Residue choices in a minibinder for a KTSC domain-containing protein

The target is a KTSC domain-containing protein from a marine sediment metagenome, and the chain shown may be only one domain of it. The binder is a 93-residue minibinder, largely helical. The trials below substitute residues in it, each starting from the best design so far, called the template. A trial that improves on the template replaces it; otherwise the template stands.

Target sequence: MTIKEFEIQYALGSLSEYTKDQLAYDSDTSKGILIILSTDKNYSIRYRVAGNFNTPKEVLTKLSVDKDWYVKWRAIRHMSGDLNK

Starting binder sequence: SEEEEAAEAARIVAEALEELAATPDEEVEEAVEEALEEPDDEVVVGLTFEELVQYVLAKKLESLLEAAGLSDDYIDVKALDRIVKRFMERRAQ

This is the structural model for those sequences.
Amino acid sequence: MTIKEFEIQYALGSLSEYTKDQLAYDSDTSKGILIILSTDKNYSIRYRVAGNFNTPKEVLTKLSVDKDWYVKWRAIRHMSGDLNK
Amino acid sequence: SEEEEAAEAARIVAEALEELAATPDEEVEEAVEEALEEPDDEVVVGLTFEELVQYVLAKKLESLLEAAGLSDDYIDVKALDRIVKRFMERRAQ
Repeated sequence: MTIKEFEIQYALGSLSEYTKDQLAYDSDTSKGILIILSTDKNYSIRYRVAGNFNTPKEVLTKLSVDKDWYVKWRAIRHMSGDLNK
Repeated sequence: SEEEEAAEAARIVAEALEELAATPDEEVEEAVEEALEEPDDEVVVGLTFEELVQYVLAKKLESLLEAAGLSDDYIDVKALDRIVKRFMERRAQ
């Protein structure tokens, strides 16, 4: 899915939670899509973004102070290199 | 095939979630107490009781998946949340 296709579908609210979860999980998902998904209302989507190795460092920094403790914890572990702990 | 691998992973995840849901309430409570006494992670400091329950169950799920050869990327956060909510509902009685 291109960033342009994603932006249109996301703005329309036509992306299922499953599709968003798969995009946030996939290591090939573009940085632009990951940036948008990092602000999703659903914390499980933000959790996936925090674990994605293609997520920009600036985004991880923002997720490391996320209101949801689980998102925060995953982002902190990712930035420290401790995801496998 | 990729389809066969995905189906196997889904079965493993489902089995891990069933085992997690079958965890006795007393075991969860003991794990929460242990986490507070000897915190392994700085994040434990400042968690509410419900968040501590989620933490200990998340760690158990990670362990179950690891034992089956899956990474923590396979954690189903919504399924975990449902298990935590059911525990909290029982405790509130």

The site on the target is mostly helical and rich in aromatic and basic residues. Tyr25, Tyr43, Tyr47, Trp69, Tyr70 and Trp73 supply the rings, and Arg48, Arg74 and Arg77 the positive charge. Asn42, Ser44, Asp82 and Leu83 complete it. The starting binder meets this surface with two helices and the loops before them. Every structure and every outcome described here is computed, and nothing has been measured, so whether any of these designs binds is unknown.

Trial 1 tests Q54K. Relative to the template, the substitution is predicted to make an equivalent binder of the target, so the template stays. Binder residue 54 sits on the first interface helix, where Gln54 lies against target Trp69 and hydrogen-bonds to it. Lys54 gives up that hydrogen bond but touches both Trp69 and Tyr70. The exchange probably balances: a polar contact is lost, while a longer side chain covers more aromatic surface.

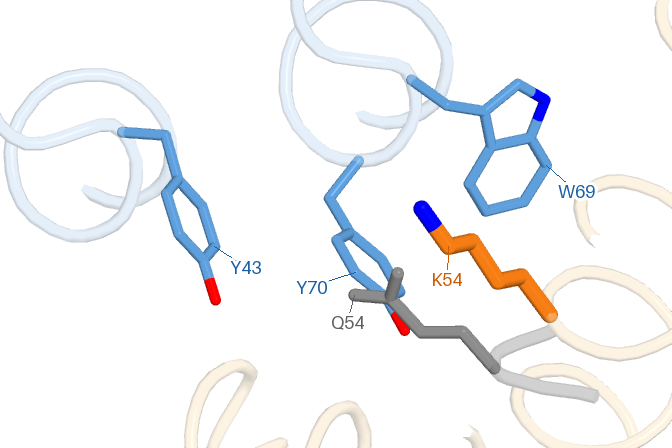
Q54K beside target residues Tyr43, Trp69 and Tyr70, with the old side chain in gray, the new one in orange and the target in blue. Dashes in these pictures mark polar contacts in a single prediction; a bond that most other predictions lack is treated as absent in the text.

Trial 2 combines E51I + Y74V + I75L. After these substitutions, the binder is predicted to hold the target far more loosely than the template does, and they are dropped. In the template, Glu51 rests against target Trp69, Tyr74 has no steady contact, and the backbone of Ile75 hydrogen-bonds to target Arg48. The variant has no reliable predicted placement on the target, so its new contacts cannot be read. Losing the charge at 51 may contribute, but the three changes cannot be separated.

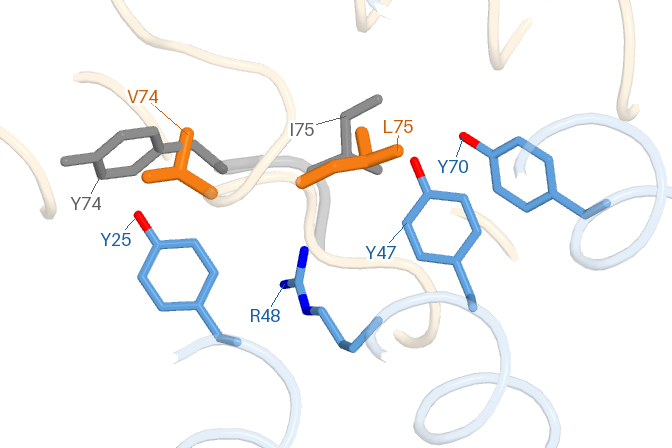
I75L and Y74V, laid onto the earlier design's pose, near target residues Tyr25, Tyr47, Arg48 and Tyr70.

Trial 3 combines D41M + D72L + D73V. The interface with the target is predicted to be far less stable, and the template is kept. Asp41 touches target Trp73, while Asp72 and Asp73 both form salt bridges with target Arg74. Asp73 also contacts Tyr25 and hydrogen-bonds to Arg48 through its backbone. All three replacements are uncharged, so the likeliest reason for the drop is that nothing at 72 or 73 can now pair with Arg74.

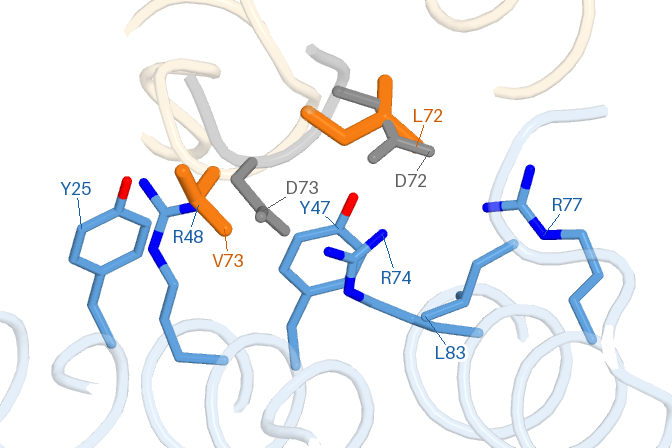
D72L and D73V, laid onto the earlier design's pose, near target residues Tyr25, Tyr47, Arg48, Arg74, Arg77 and Leu83.

Trial 4 pairs Q54N + Y74D. In silico, the variant's affinity falls far below the template's, and neither substitution is carried forward. Asparagine keeps glutamine's amide but is shorter, so it may not reach target Trp69 as Gln54 does. Tyr74 has no steady target contact to lose, and the contacts do not show what an aspartate does there. Which change does the harm is open.

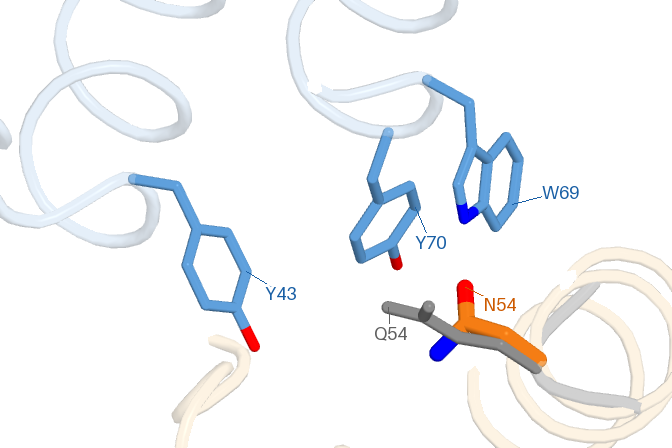
Q54N, laid onto the earlier design's pose, near target residues Tyr43, Trp69 and Tyr70.

Trial 5 tests D41E. Relative to the template, the substitution is predicted to make an equivalent binder, and the template does not change. Residue 41 is in a binder loop beside target Trp73. Glu41 keeps the contact with that ring and adds a hydrogen bond to it. The acid is retained and only its length grows, which fits a small effect; the extra hydrogen bond brings no visible predicted gain.

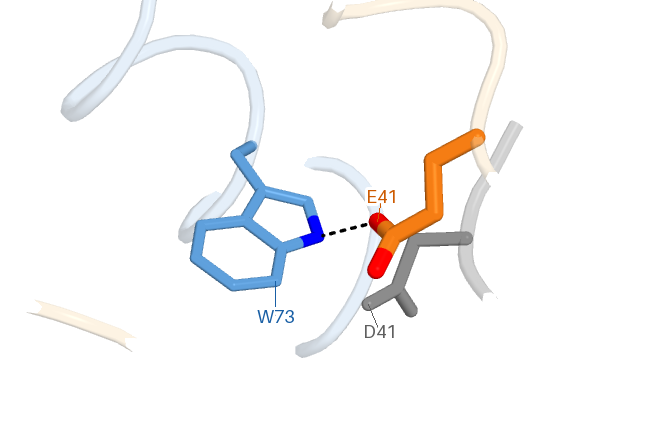
D41E beside target residue Trp73.

Trial 6 combines D41M + Q54V + D73M. After these substitutions, the binder is expected to hold the target more loosely than the template does, and the template stays. The hydrogen bond from Gln54 to target Trp69 and the salt bridge from Asp73 to target Arg74 both depend on side chains that are now replaced by nonpolar ones. That loss of polarity is a plausible cause, though the modelled placement is too uncertain to show what replaces those contacts, and the three effects are mixed.

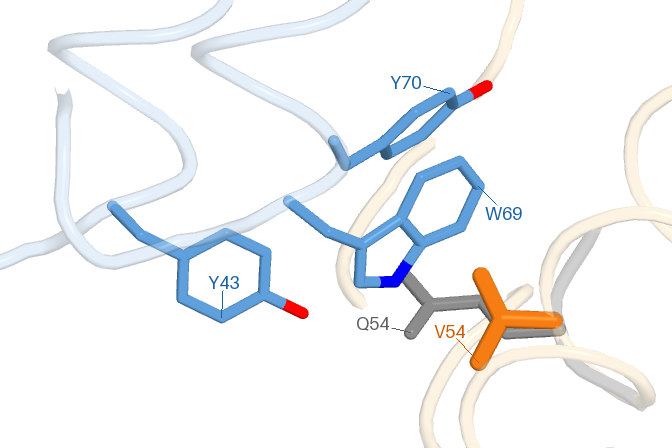
Q54V, laid onto the earlier design's pose, near target residues Tyr43, Trp69 and Tyr70.

Trial 7 pairs E51V + D72Q. The interface with the target is predicted to be far less stable, and both substitutions are set aside. Glu51 loses its charge beside target Trp69, and Asp72 becomes a neutral residue that cannot form a salt bridge with Arg74. Glutamine is still polar, so polarity alone may not be enough at 72, but the change at 51 is an equally possible culprit.

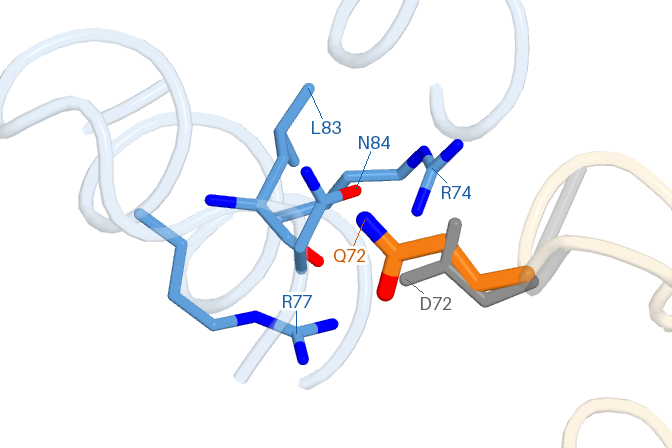
D72Q, laid onto the earlier design's pose, near target residues Arg74, Arg77, Leu83 and Asn84.

Trial 8 combines L47E + D72Y + D73G. In silico, the variant's affinity is on par with the template's, and the template is retained. Here the binder shifts on the target. Glu47 loses Leu47's contact with Trp69, Tyr72 leans on target Asn84, and Gly73 drops the salt bridge but keeps the backbone hydrogen bond to Arg48. Asp41 and Val43 leave Trp73, while Ala58 moves onto it; Val44 reaches target Ile76, and Gln54 trades its hydrogen bond with Trp69 for contact with Tyr70. New contacts appear to offset lost ones, though the list does not show why the balance comes out even.

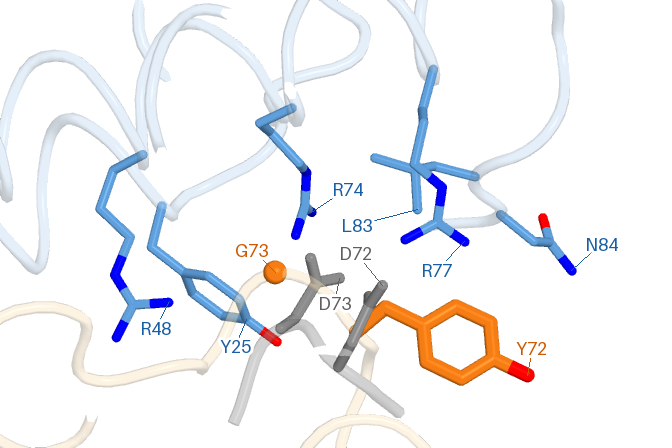
D72Y and D73G near target residues Tyr25, Arg48, Arg74, Arg77, Leu83 and Asn84.

Trial 9 combines L47Y + K59F + L80V. Relative to the template, these substitutions are predicted to make a much poorer binder, and none is kept. Leu47 touches target Trp69, Lys59 touches Trp73, and Leu80, on the second interface helix, touches Tyr70. Valine is smaller than leucine and may fill the space against Tyr70 less well. The added rings at 47 and 59 bring no predicted benefit, and no single change can be blamed.

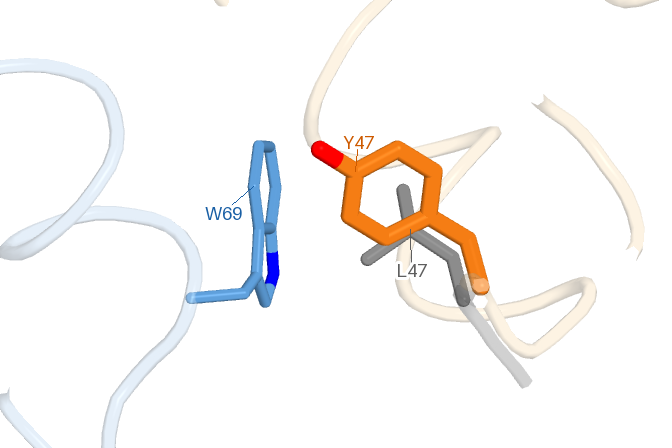
L47Y, laid onto the earlier design's pose, near target residue Trp69.

Trial 10 combines A58P + E62D + L80F. After these substitutions, the binder is predicted to hold the target far more loosely than the template does, and the template remains. Ala58 lies against target Tyr70, Glu62 forms a salt bridge with Arg77, and Leu80 touches Tyr70. Proline generally disrupts helices, and residue 58 is within one, so that is a reasonable suspect. The shorter acid at 62 and the bulkier ring at 80 could also matter.

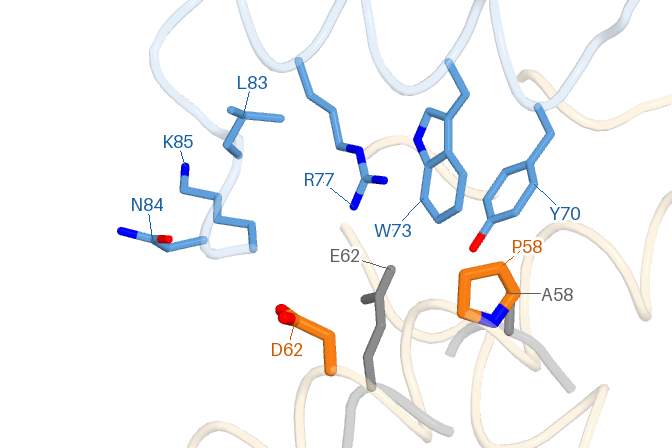
E62D and A58P, laid onto the earlier design's pose, near target residues Tyr70, Trp73, Arg77, Leu83, Asn84 and Lys85.

Trial 11 pairs E51Y + D72A. The interface with the target is predicted to be far less stable, and the template is unchanged. Tyrosine puts a ring where Glu51 meets target Trp69, and alanine removes the acid that pairs with Arg74. The loss of negative charge at both positions is the probable problem, but the pair does not say which matters more.

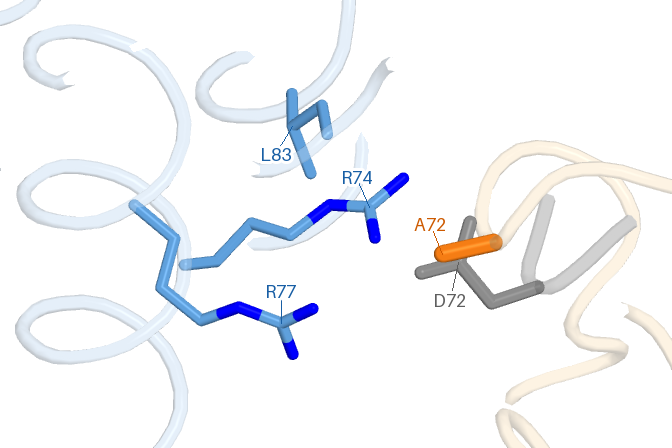
D72A near target residues Arg74, Arg77 and Leu83.

Trial 12 combines L47P + D72E + K78E. In silico, the variant's affinity improves over the template's, and all three substitutions are carried forward in a new template. The binder shifts again. Pro47 has no steady contact, so Leu47's touch on Trp69 is gone, as are those of Asp41 and Val43 on Trp73 and the Gln54 hydrogen bond. In return, Glu72 forms salt bridges with target Arg74 and Arg77, Glu42 pairs with Arg77, and Glu78 hydrogen-bonds to Ser44, where Lys78 made only marginal contact. More acid against a basic surface is the likely gain, though credit cannot be divided among the three.

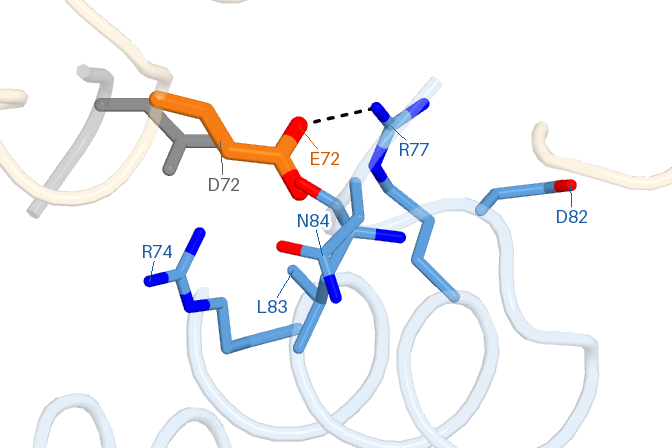
D72E near target residues Arg74, Arg77, Asp82, Leu83 and Asn84.

Trial 13 returns to Q54K, now in the new template. Relative to that template, the substitution is predicted to make a better binder, and Lys54 is carried forward. Both Gln54 and Lys54 lie against target Trp69 and Tyr70 here, and the backbone of Ile75 regains its hydrogen bond to Arg48. In trial 1 the same substitution cost a hydrogen bond to Trp69; in this pose that bond was already absent, which may be why lysine now comes out ahead.

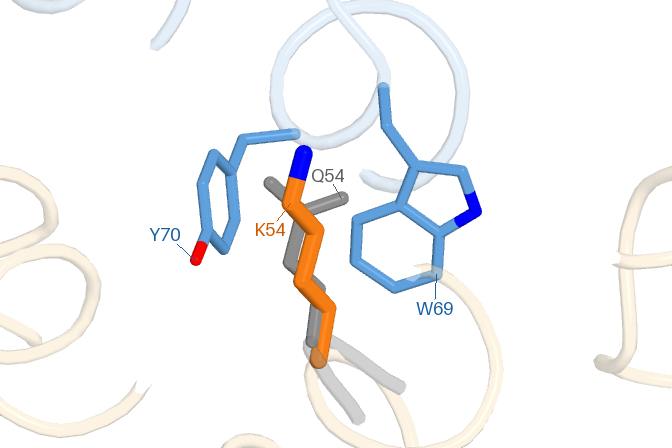
Q54K in the newer template, near target residues Trp69 and Tyr70.

Trial 14 tests E72W. After this substitution, the binder is predicted to hold the target more loosely than the template does, so Glu72 stays. Trp72 touches target Trp73, Arg77 and Leu83, but the salt bridges to Arg74 and Arg77 disappear, as does the backbone hydrogen bond from Ile75 to Arg48. As a single change, this is clean evidence: the added aromatic contact seems not to repay the lost charge.

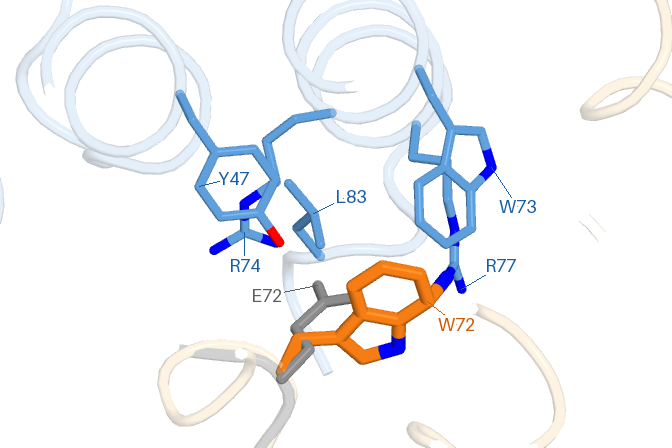
E72W near target residues Tyr47, Trp73, Arg74, Arg77 and Leu83.

Trial 15 pairs A58H + E72D. The interface with the target is plausibly more stable than before, and both substitutions join the template. His58 keeps the contact with target Trp73 and adds a hydrogen bond to Tyr47. Asp72, the starting residue restored, keeps the salt bridge with Arg74 but gives up the one with Arg77. Elsewhere, Glu42 gains contact with Trp73 and a backbone hydrogen bond to it, and Tyr55 also reaches that ring. Histidine's polar ring suits an aromatic neighborhood, though its share of the gain is not isolated.

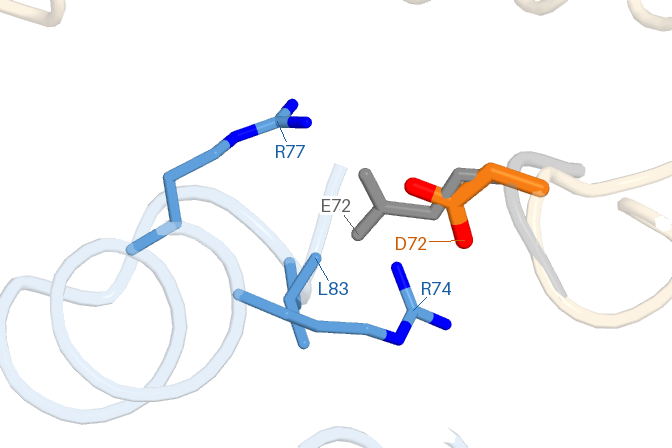
E72D near target residues Arg74, Arg77 and Leu83.

Trial 16 combines V43M + F49Y + E51Q. In silico, the variant's affinity declines greatly relative to the template's, and the template stands. Val43 and Phe49 have no steady target contact, whereas Glu51 touches Trp69. Glutamine is close to glutamate in size but lacks its charge, so the charge may be what counts at 51. The other two substitutions could instead disturb the binder itself, which the contacts cannot reveal.

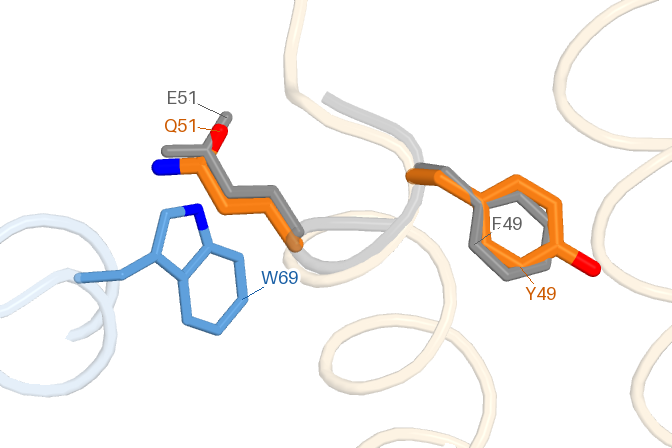
E51Q and F49Y, laid onto the earlier design's pose, near target residue Trp69.

Trial 17 pairs D72Q + V77L. Relative to the template, these substitutions are predicted to make a much poorer binder, and they are not kept. Gln72 cannot form the salt bridge with target Arg74. Val77 sits on the second interface helix among Tyr43, Ser44, Tyr47 and Tyr70, and the larger leucine may crowd that spot. Either change could account for the result.

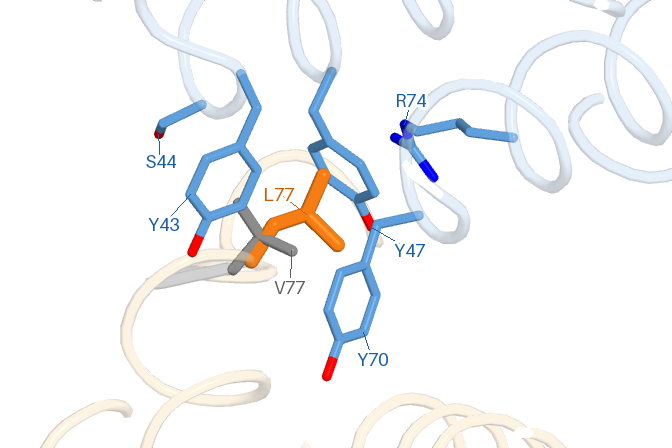
V77L, laid onto the earlier design's pose, near target residues Tyr43, Ser44, Tyr47, Tyr70 and Arg74.

Trial 18 pairs K54R + I75L. After these substitutions, the binder is predicted to hold the target far more loosely than the template does, and the template is kept. Arginine preserves the positive charge of Lys54, so charge alone does not explain the fall. Ile75 contributes its backbone hydrogen bond to Arg48, and a new side chain there might disturb the loop, but the contacts do not settle the matter.

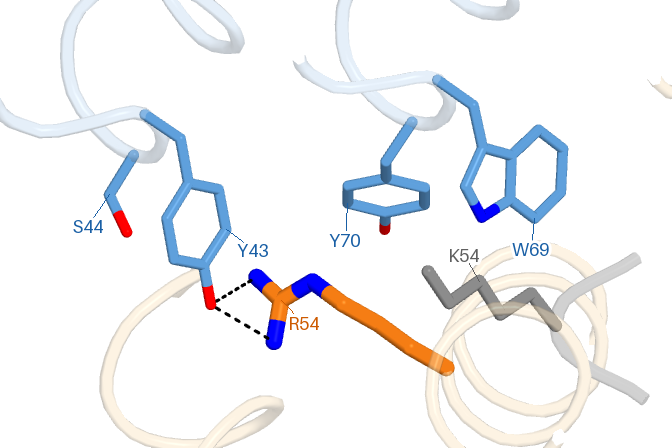
K54R near target residues Tyr43, Ser44, Trp69 and Tyr70.

The best design is therefore the one from trial 15. It differs from the start by L47P + Q54K + A58H + K78E, with Asp72 back as it began, and it is predicted to be a far better binder than the starting design.

Best binder sequence: SEEEEAAEAARIVAEALEELAATPDEEVEEAVEEALEEPDDEVVVGPTFEELVKYVLHKKLESLLEAAGLSDDYIDVEALDRIVKRFMERRAQ

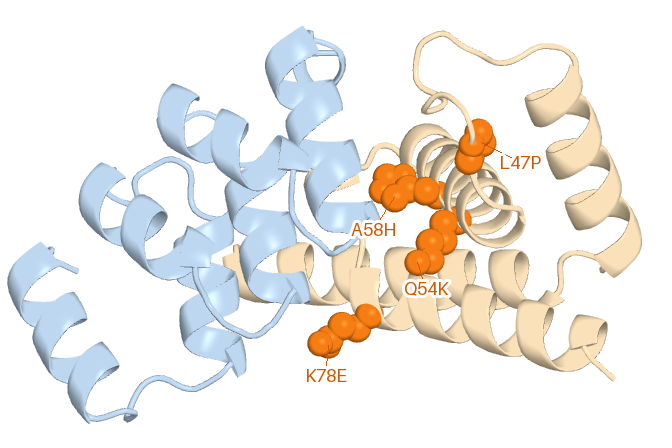
The whole final complex, with the target in pale blue, the binder in pale orange and the side chains that differ from the start as orange spheres.

Taken together, the predictions favor a binder that sets acids against the target's arginines and snug, partly polar side chains against its rings. Position 72 is the best-tested case. Aspartate and glutamate both appear in improved designs, each pairing with Arg74, while tryptophan alone is predicted to weaken binding. Leucine, glutamine and alanine appear only in much poorer combinations; tyrosine, in a shifted pose, breaks even. Asp73 also pairs with Arg74, and Glu62 and Glu42 pair with Arg77, so acids are worth keeping there, although glycine at 73 is tolerated in one combination.

Against Trp69 and Tyr70, position 54 favors lysine once the binder has settled into its later pose. Glu51 is best left alone: isoleucine, valine, tyrosine and glutamine all accompany large predicted losses, though never as single changes. Histidine at 58 looks promising beside Tyr47 and Trp73, and proline there is a poor bet. At 78, glutamate near Tyr43 and Ser44 belongs to an improved combination.

Val77 and Leu80 fit among the tyrosines, and the few alternatives tried appear only in much poorer designs. The same holds for leucine at 75, where the backbone bonds to Arg48. What to avoid, then, is trading acids for neutral or greasy residues opposite the arginines, or assuming that a larger ring will make up for a lost charge. Many of these lessons come from combined substitutions, so single changes at 51, 75 and 77 would be the most informative next tests.